Interviewer: The target is a mechanosensitive ion channel family protein from Bacteroidota, possibly a single domain: MSIEKARKVAIDTMLTHPLILKTPAPEVNVLKVGDGMVTLAIRPYCAQENYWDVYFQIQEAIKSAFDSNGIAGPVPHRVLISKPA

The starting antibody Fv, numbered sequentially along each chain, is: VH: DVQLQESGPSLVKPSQTLSLTCSVTGDSSVDFGASWIRKFPGNRLEYMGFVIDKRLFYYNPSLKSRISITRDTSKNQYYLDLNSVTTEDTATYYCANTALYYWGQGTLVTVSA VL: DIVLTQSPATLSVTPGNSVSLSCRASQSIEIYLHWYQQKSHESPRLLIKYATESMSGIPSRFSGSGSGTDFTLSINSVETEDFGMYFCQQDHEYPYTFGGGTKLEIK

Predicted structure:
């Protein structure tokens, strides 16, 4: 599985969400490498009042997007929502 | 694939409310909501707004309080209401997904007495 | 509102030649500029997203470049099926806005 493909798919998915900010841009970071897998941090930014809506909607959307793009099996990831600075 | 189709009247009289329906079919697993866009004679495009649900929506200030965009989740349909129309609202109306990747075929609405 | 200015308004070209279409934003929109093609009686088709990324199924003769305020759509070796309207669109901030379009027509 390509980390760069997974990063690209995740970022594109976040950018399609109308409540996710473009400035700062969404990020995907590697949290952990080990045990035969790679754990990704999925970091959208949004206004405080949209936190839980974005959190749940993005978790579902990322899973669906990985499946649709042939990213093999479950990919461990954590959604870490940030507020604008 | 997501498919969208607009429906509603093609002729509306001035001062009335223009009401359109967007029917969505296909894989809804990435569906955050829908947007409405219109294209005036002369090829000018205007983004009208989006809806995710009754709490989460956006309307272009150019349309002020005349516009309402709503969703019926059980029917997978979205609705556009534009109040107090004038001939300047004559346009082809499109629905699309929120990212504007997938557009309906469009429906021409003429506002005329 | 962010104004997108497209030029030229009309571009006449002989098939086989190459063209460039311009879109200029009134303020920086970073990479959040998208290009659409619309032929007569059709809905817009997204060609290029985020200034440079071609959508799946778009012929390789279409390419996008630019960032910030100045963006270009290039069509190498124009084919007869390419004639129609081209719009740029920004989604950097609401309301999303479109350029006035460039009509690509046969010379």
């Amino acid at each position: 599985m390509s980390i760069e493909k997974a990063r690209k798919v995740a970022i594109d998915t976040m950018l399609t969400h109308p409540l996710i900010l473009k400035t700062p841009a969404p990020e995907v970071n590697v949290l952990k490498v080990g045990d035969g897998m790679v754990t990704l941090a999925i970091r959208p930014y949004c206004a405080q009042e949209n936190y839980w809506d974005v959190y749940f909607q993005i978790q579902e959307a990322i899973k669906s997007a990985f499946d649709s793009n042939g990213i093999a099996g479950p990919v461990p990831h954590r959604v870490l929502i940030s507020k604008p600075a | 694939d997501v498919q969208l189709q607009e429906s509603g009247p093609s002729l509306v009289k001035p001062s009335q409310t223009l009401s359109l329906t967007c029917s969505v079919t296909g894989d809804s697993s990435v569906d955050f909501g829908a947007s409405w866009i219109r294209k005036f004679p002369g090829n000018r495009l205007e983004y009208m707004g989006f809806v995710i649900d009754k709490r989460l929506f956006y309307y272009n200030p150019s349309l002020k309080s005349r516009i309402s965009i709503t969703r019926d989740t059980s029917k997978n349909q979205y609705y556009l209401d534009l109040n107090s129309v004038t001939t300047e609202d004559t346009a082809t109306y499109y629905c699309a997904n929120t990212a504007l990747y997938y557009w309906g075929q469009g429906t021409l609405v003429t506002v005329s007495a | 509102d962010i104004v997108l200015t497209q030029s030229p308004a009309t571009l006449s070209v002989t098939p086989g030649n190459s063209v460039s279409l311009s879109c200029r934003a009134s303020q920086s929109i970073e990479i959040y500029l998208h290009w659409y093609q619309q032929k007569s009686h059709e809905s817009p088709r997204l060609l290029i997203k985020y200034a440079t990324e071609s959508m799946s199924g778009i012929p390789s003769r279409f390419s996008g470049s630019g960032s910030g305020t100045d963006f270009t759509l290039s069509i190498n070796s124009v084919e007869t099926e390419d004639f129609g309207m081209y719009f740029c669109q920004q989604d950097h901030e609401y309301p999303y806005t479109f350029g006035g379009g460039t009509k690509l027509e046969i010379k």

Designer: All structures and binding outcomes here are computed rather than measured.

Interviewer: In CDR-H3, heavy Thr98 hydrogen-bonds to the backbone of target Thr16 and rests against Pro18. Is the design a worse binder after T98R?

Designer: Yes, it is predicted to bind far worse, with no reliable pose. Arginine is probably too long to sit this close to the target backbone.

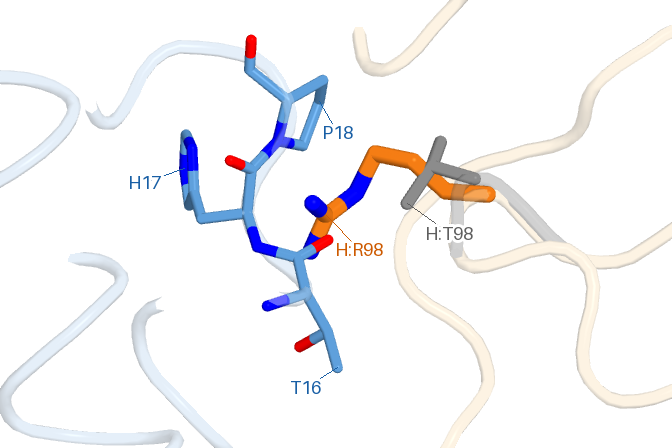
Heavy T98R, overlaid on the earlier pose near target Thr16, His17 and Pro18, with the old side chain gray, the new one orange and target residues blue. Here and below, any dashes link polar atoms that lie close in one sampled model; the description keeps to bonds found in a majority of the models.

Interviewer: Heavy Ser29 grazes target Ala61 and Ser64, heavy Phe32 lies against Thr16, His17, Pro18, Gln57 and Ala61, and light Tyr96 brushes Lys22. What do heavy S29N, heavy F32I and light Y96S do together?

Designer: They greatly impair predicted binding, and no convincing pose emerges. Losing the broad Phe32 ring is a plausible cause, but no substitution is isolated.

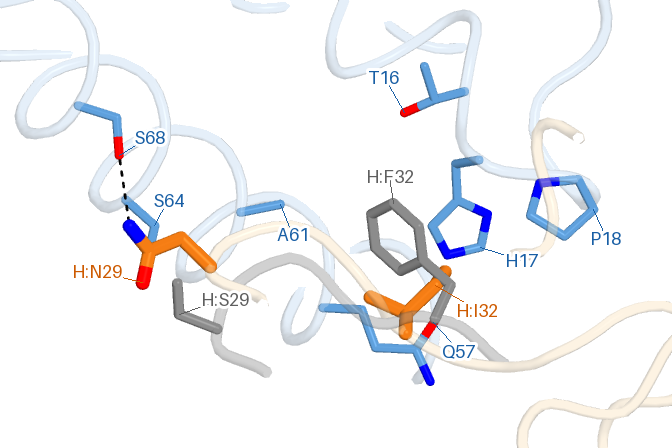
Heavy F32I and S29N near target Thr16, His17, Pro18, Gln57 and Ala61.

Interviewer: Heavy Asp53, in CDR-H2, has no stable target contact. Will D53N let the antibody engage more strongly?

Designer: Yes, more strongly in the prediction, so it is kept. Asparagine only grazes target Gln57, which explains little. Removing a negative charge may help, since this CDR faces the target's own Asp53.

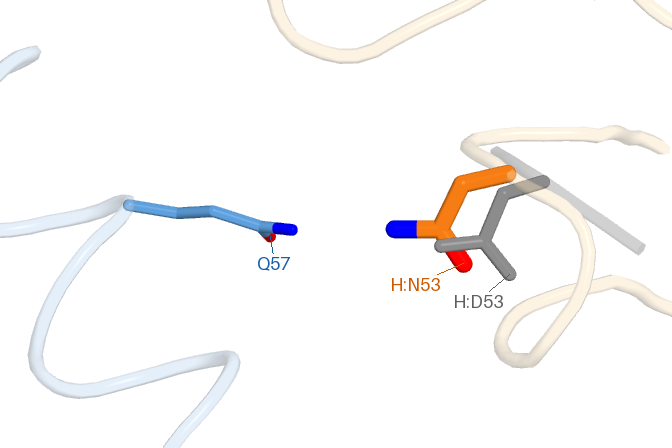
Heavy D53N beside target Gln57.

Interviewer: Heavy Arg55 forms a salt bridge with target Asp53. Is binding worse after R55Y than in the best design so far?

Designer: Yes, it is predicted to be worse. Tyrosine makes no lasting target contact, so it apparently offers nothing in arginine's place.

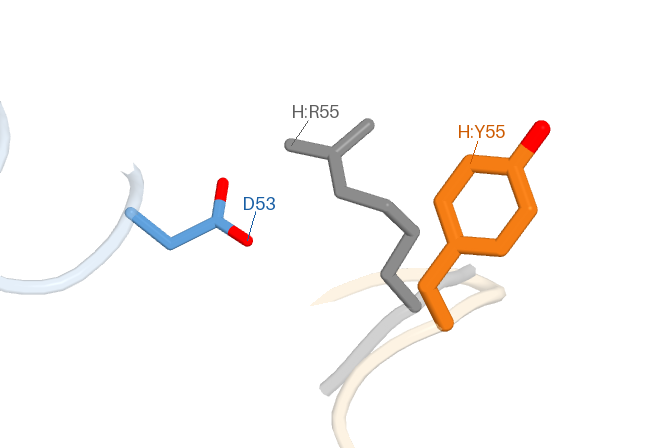
Heavy R55Y beside target Asp53.

Interviewer: Heavy Phe50 sits against target Pro18 and Leu19. Explain what F50I does.

Designer: It severely impairs modelled binding, leaving no dependable pose. Aromatic rings pack well against proline, and the smaller, branched isoleucine probably cannot supply that flat surface.

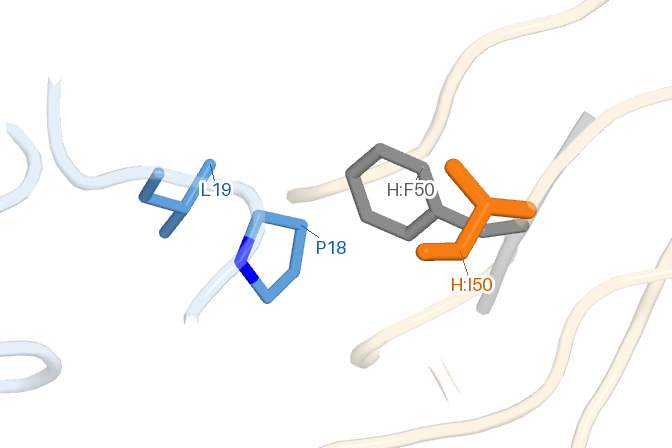
Heavy F50I near target Pro18 and Leu19.

Interviewer: Heavy Leu56 contacts target Leu19 and Asp53. Will L56F strengthen engagement?

Designer: No, predicted binding is far weaker, and the pose is uncertain. A rigid ring may crowd this part of CDR-H2.

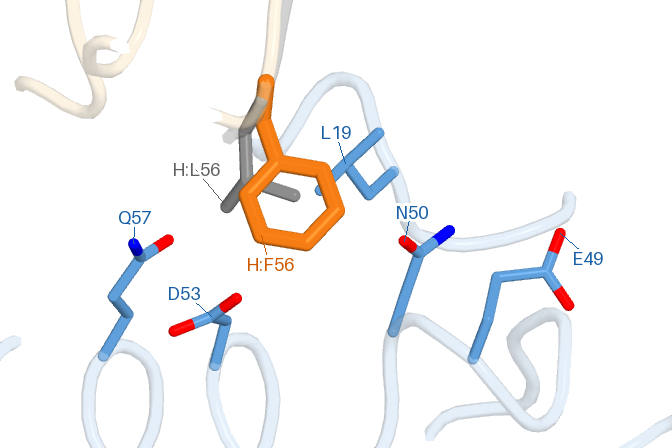
Heavy L56F near target Leu19, Asn50, Asp53 and Gln57.

Interviewer: In CDR-L3, light Tyr94 hydrogen-bonds to the backbone of target Pro18. Does Y94L make a worse binder?

Designer: No, it is predicted to bind better and is carried forward. Leucine hardly reaches Pro18, heavy Phe32 loses contact with that proline, and light Tyr32 loses its hydrogen bond to the target Lys22 backbone. The contacts don't explain the gain.

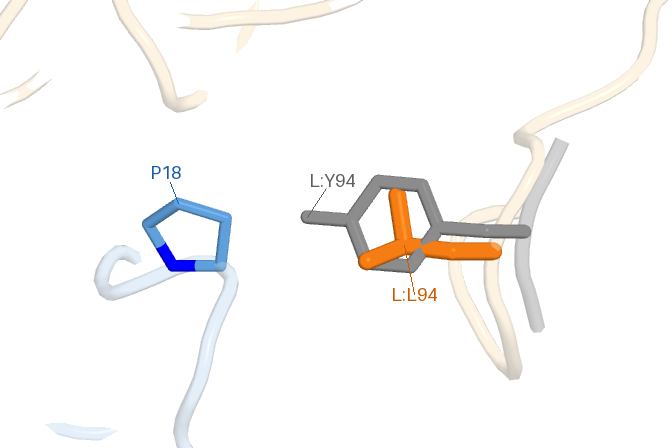
Light Y94L beside target Pro18.

Interviewer: Heavy Leu56 now touches target Leu19, Asn50 and Asp53. What does L56S do?

Designer: It enhances predicted binding and joins the best design so far. Serine hydrogen-bonds to target Gln57. A small hydroxyl seems to suit these mostly polar surroundings better than leucine or phenylalanine.

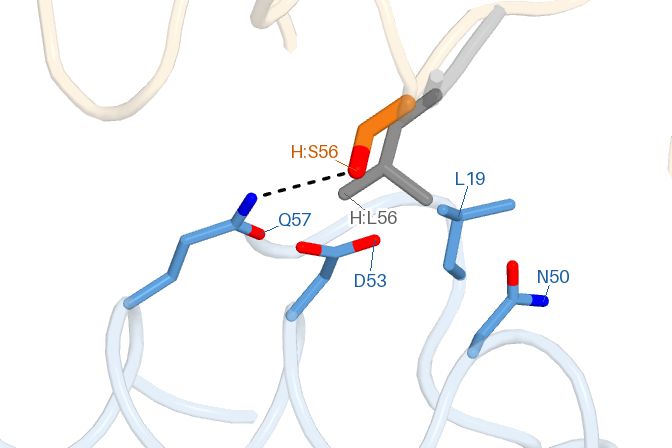
Heavy L56S near target Leu19, Asn50, Asp53 and Gln57.

Interviewer: Heavy Ser29 now has no consistent contact, while heavy Asp31 and Tyr101 skim target Thr16. Will S29G, D31V and Y101F together give stronger engagement?

Designer: Yes, in the prediction, and all three stay. Val31 packs against target Ala61, Gly29 still makes no regular contact, and Phe101 still skims Thr16. Heavy Phe32 gains target Thr13, and light Tyr32 recovers its bond to Lys22. Extra nonpolar packing on the helix may help, but no single substitution can take the credit.

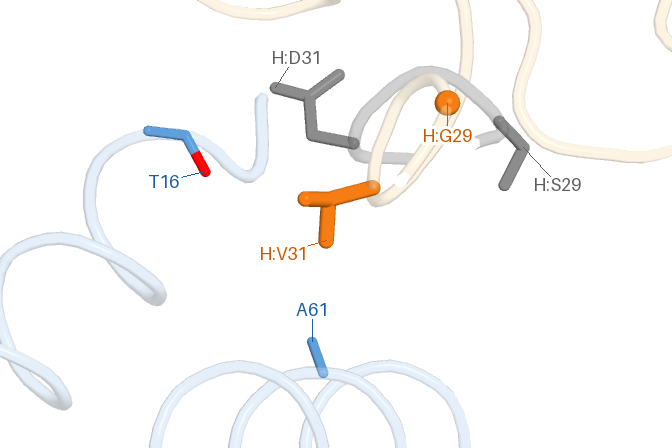
Heavy D31V and S29G near target Thr16 and Ala61.

Interviewer: Heavy Ser56 has that hydrogen bond to target Gln57. Is the design worse after S56Y?

Designer: Yes, it is predicted to bind far worse. Tyrosine trades that bond for one to the target Glu49 backbone and lies against Leu19, Asn50 and Asp53. Meanwhile heavy Phe50 loses target Leu19, and heavy Ile52 shifts from His17 to Leu19. As with phenylalanine, the ring's bulk probably disturbs the fit.

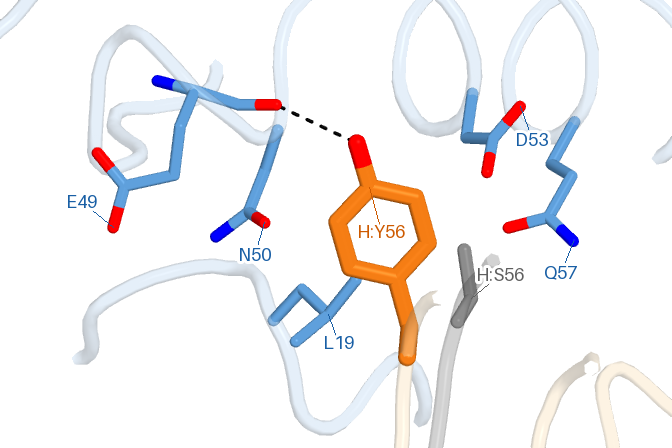
Heavy S56Y near target Leu19, Glu49, Asn50, Asp53 and Gln57.

Interviewer: Heavy Thr98 still holds the target Thr16 backbone and touches Pro18. Explain what T98Y does.

Designer: It sharply impairs computed binding. Tyrosine contacts target Thr16, His17 and Pro18 but loses the hydrogen bond. Heavy Phe32 slides from Thr13 and Thr16 toward Glu60 and Ser64, and heavy Val31 leaves Ala61. Like arginine, tyrosine seems too large here.

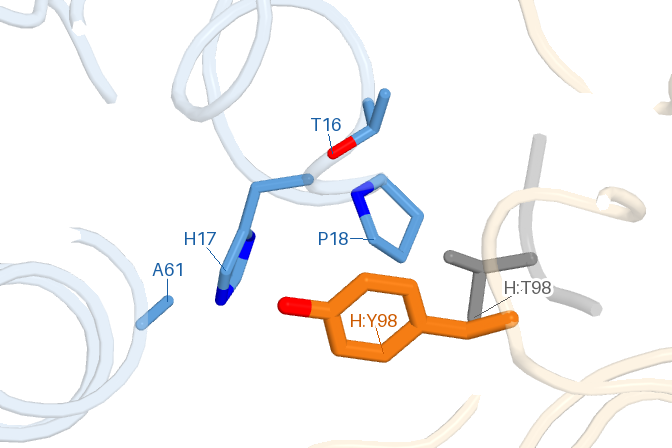
Heavy T98Y near target Thr16, His17, Pro18 and Ala61.

Interviewer: In CDR-L2, light Tyr50 rests on target Leu15. Will Y50N strengthen engagement?

Designer: No, predicted binding is about the same, so tyrosine stays. Asparagine only brushes Leu15 and a few contacts elsewhere fade, but light Lys49 gains a salt bridge with target Asp12, which may compensate.

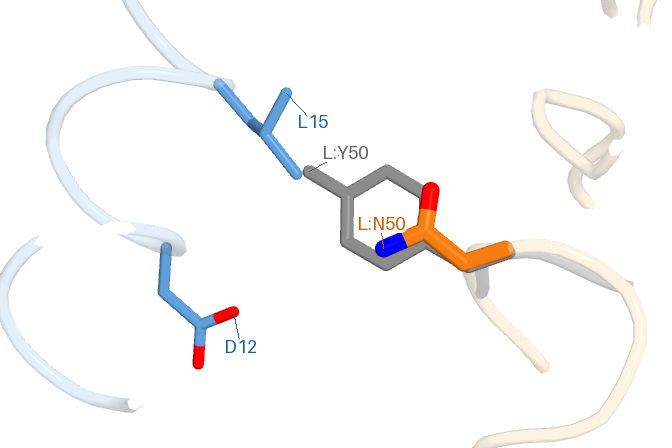
Light Y50N near target Asp12 and Leu15.

Interviewer: Heavy Ile52 packs against target His17 and Pro18. Is I52L worse than the best design so far?

Designer: Yes, it is predicted to bind worse. Leucine contacts Pro18 and Leu19 instead, heavy Ser56 switches its hydrogen bond from target Gln57 to Asp53, and heavy Phe32 loses Thr13. The two side chains are the same size, so isoleucine's branching probably fits better.

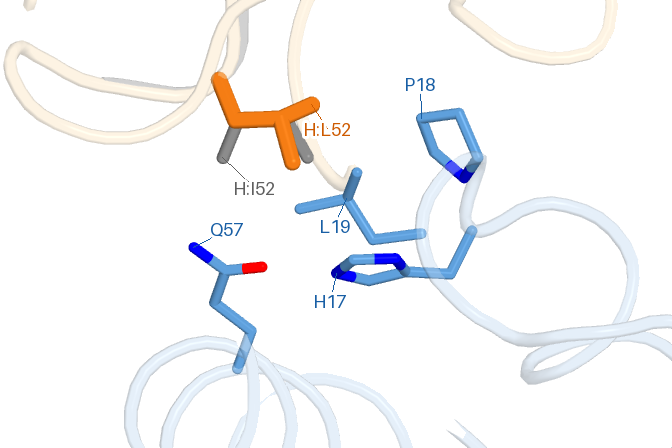
Heavy I52L near target His17, Pro18, Leu19 and Gln57.

Interviewer: Heavy Arg55 both lies against target Asp53 and forms a salt bridge with it. What does R55H do?

Designer: It leaves predicted binding essentially unchanged, and arginine is retained. Histidine only grazes Asp53, so the salt bridge looks dispensable. The earlier tyrosine result may reflect a poor fit more than lost charge.

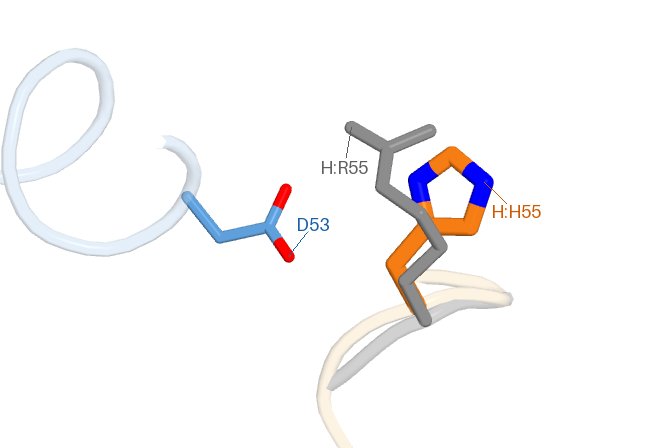
Heavy R55H beside target Asp53.

Interviewer: Heavy Phe32 spans target Thr13, Thr16, His17, Gln57, Ile58 and Ala61. Light Glu30 hydrogen-bonds to Thr23, and light Asp91 holds Lys22 through a salt bridge and a backbone hydrogen bond. Will heavy F32L with light E30T and D91Y engage more strongly?

Designer: No, less strongly in the prediction, so none is kept. Leu32 retains only His17, and Thr30 scarcely touches Thr23. Tyr91 loses the salt bridge, though it keeps the backbone bond, leans on Lys22 and hydrogen-bonds to the backbones of Leu15 and Thr16. Lost packing or lost charge pairing could be responsible, and this design cannot separate them.

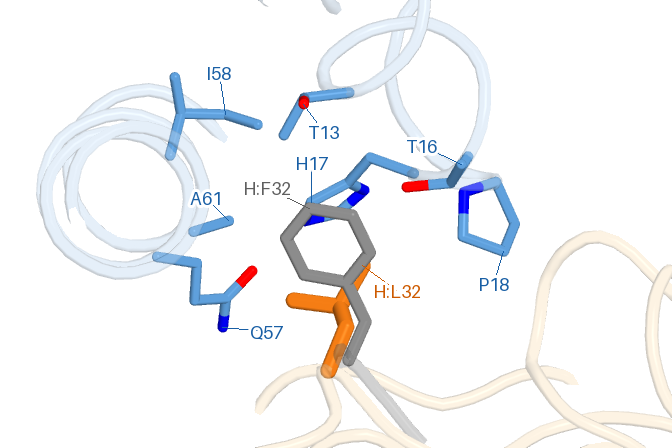
Heavy F32L near target Thr13, Thr16, His17, Gln57, Ile58 and Ala61.

Interviewer: Which design is best overall?

Designer: The one with heavy S29G, D31V, D53N, L56S and Y101F plus light Y94L. It is predicted to bind far better than the start, with a confidently modelled interface: VH: DVQLQESGPSLVKPSQTLSLTCSVTGDSGVVFGASWIRKFPGNRLEYMGFVINKRSFYYNPSLKSRISITRDTSKNQYYLDLNSVTTEDTATYYCANTALFYWGQGTLVTVSA VL: DIVLTQSPATLSVTPGNSVSLSCRASQSIEIYLHWYQQKSHESPRLLIKYATESMSGIPSRFSGSGSGTDFTLSINSVETEDFGMYFCQQDHELPYTFGGGTKLEIK

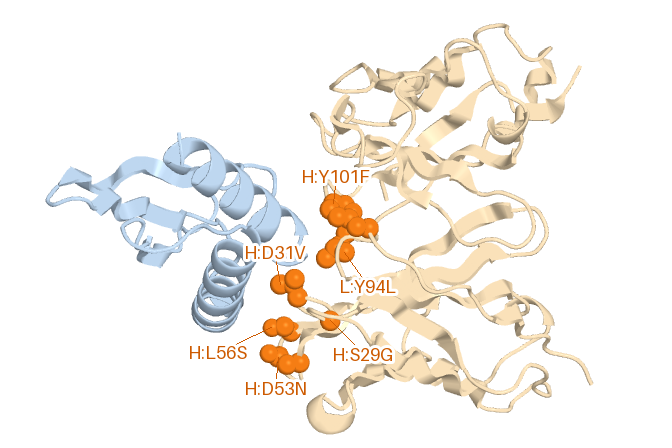
The final complex, with the target pale blue, the binder pale orange and side chains that differ from the start as orange spheres.

Interviewer: What does this target want from a binder?

Designer: The predictions favor a close fit around target Thr16 through Leu19. That means a small hydrogen-bonding threonine at heavy 98, an aromatic ring at heavy 50 and isoleucine at heavy 52. They favor serine at heavy 56, facing target Gln57, and neutral asparagine over aspartate at heavy 53.

Heavy Val31 and Phe32 provide nonpolar cover for the target helices. Light Tyr32 and Asp91 hold target Lys22, light Glu30 and His92 hydrogen-bond to Thr23, and light Glu53 pairs with Lys8. None of these is changed alone, so their individual importance is less certain.

There is latitude at light 50, which tolerates asparagine, and heavy 55, which tolerates histidine but not tyrosine. Light 94 fares better with leucine than tyrosine. Above all, the predictions argue against large side chains at heavy 56 and 98, even when they add contacts, and against removing the ring at heavy 50.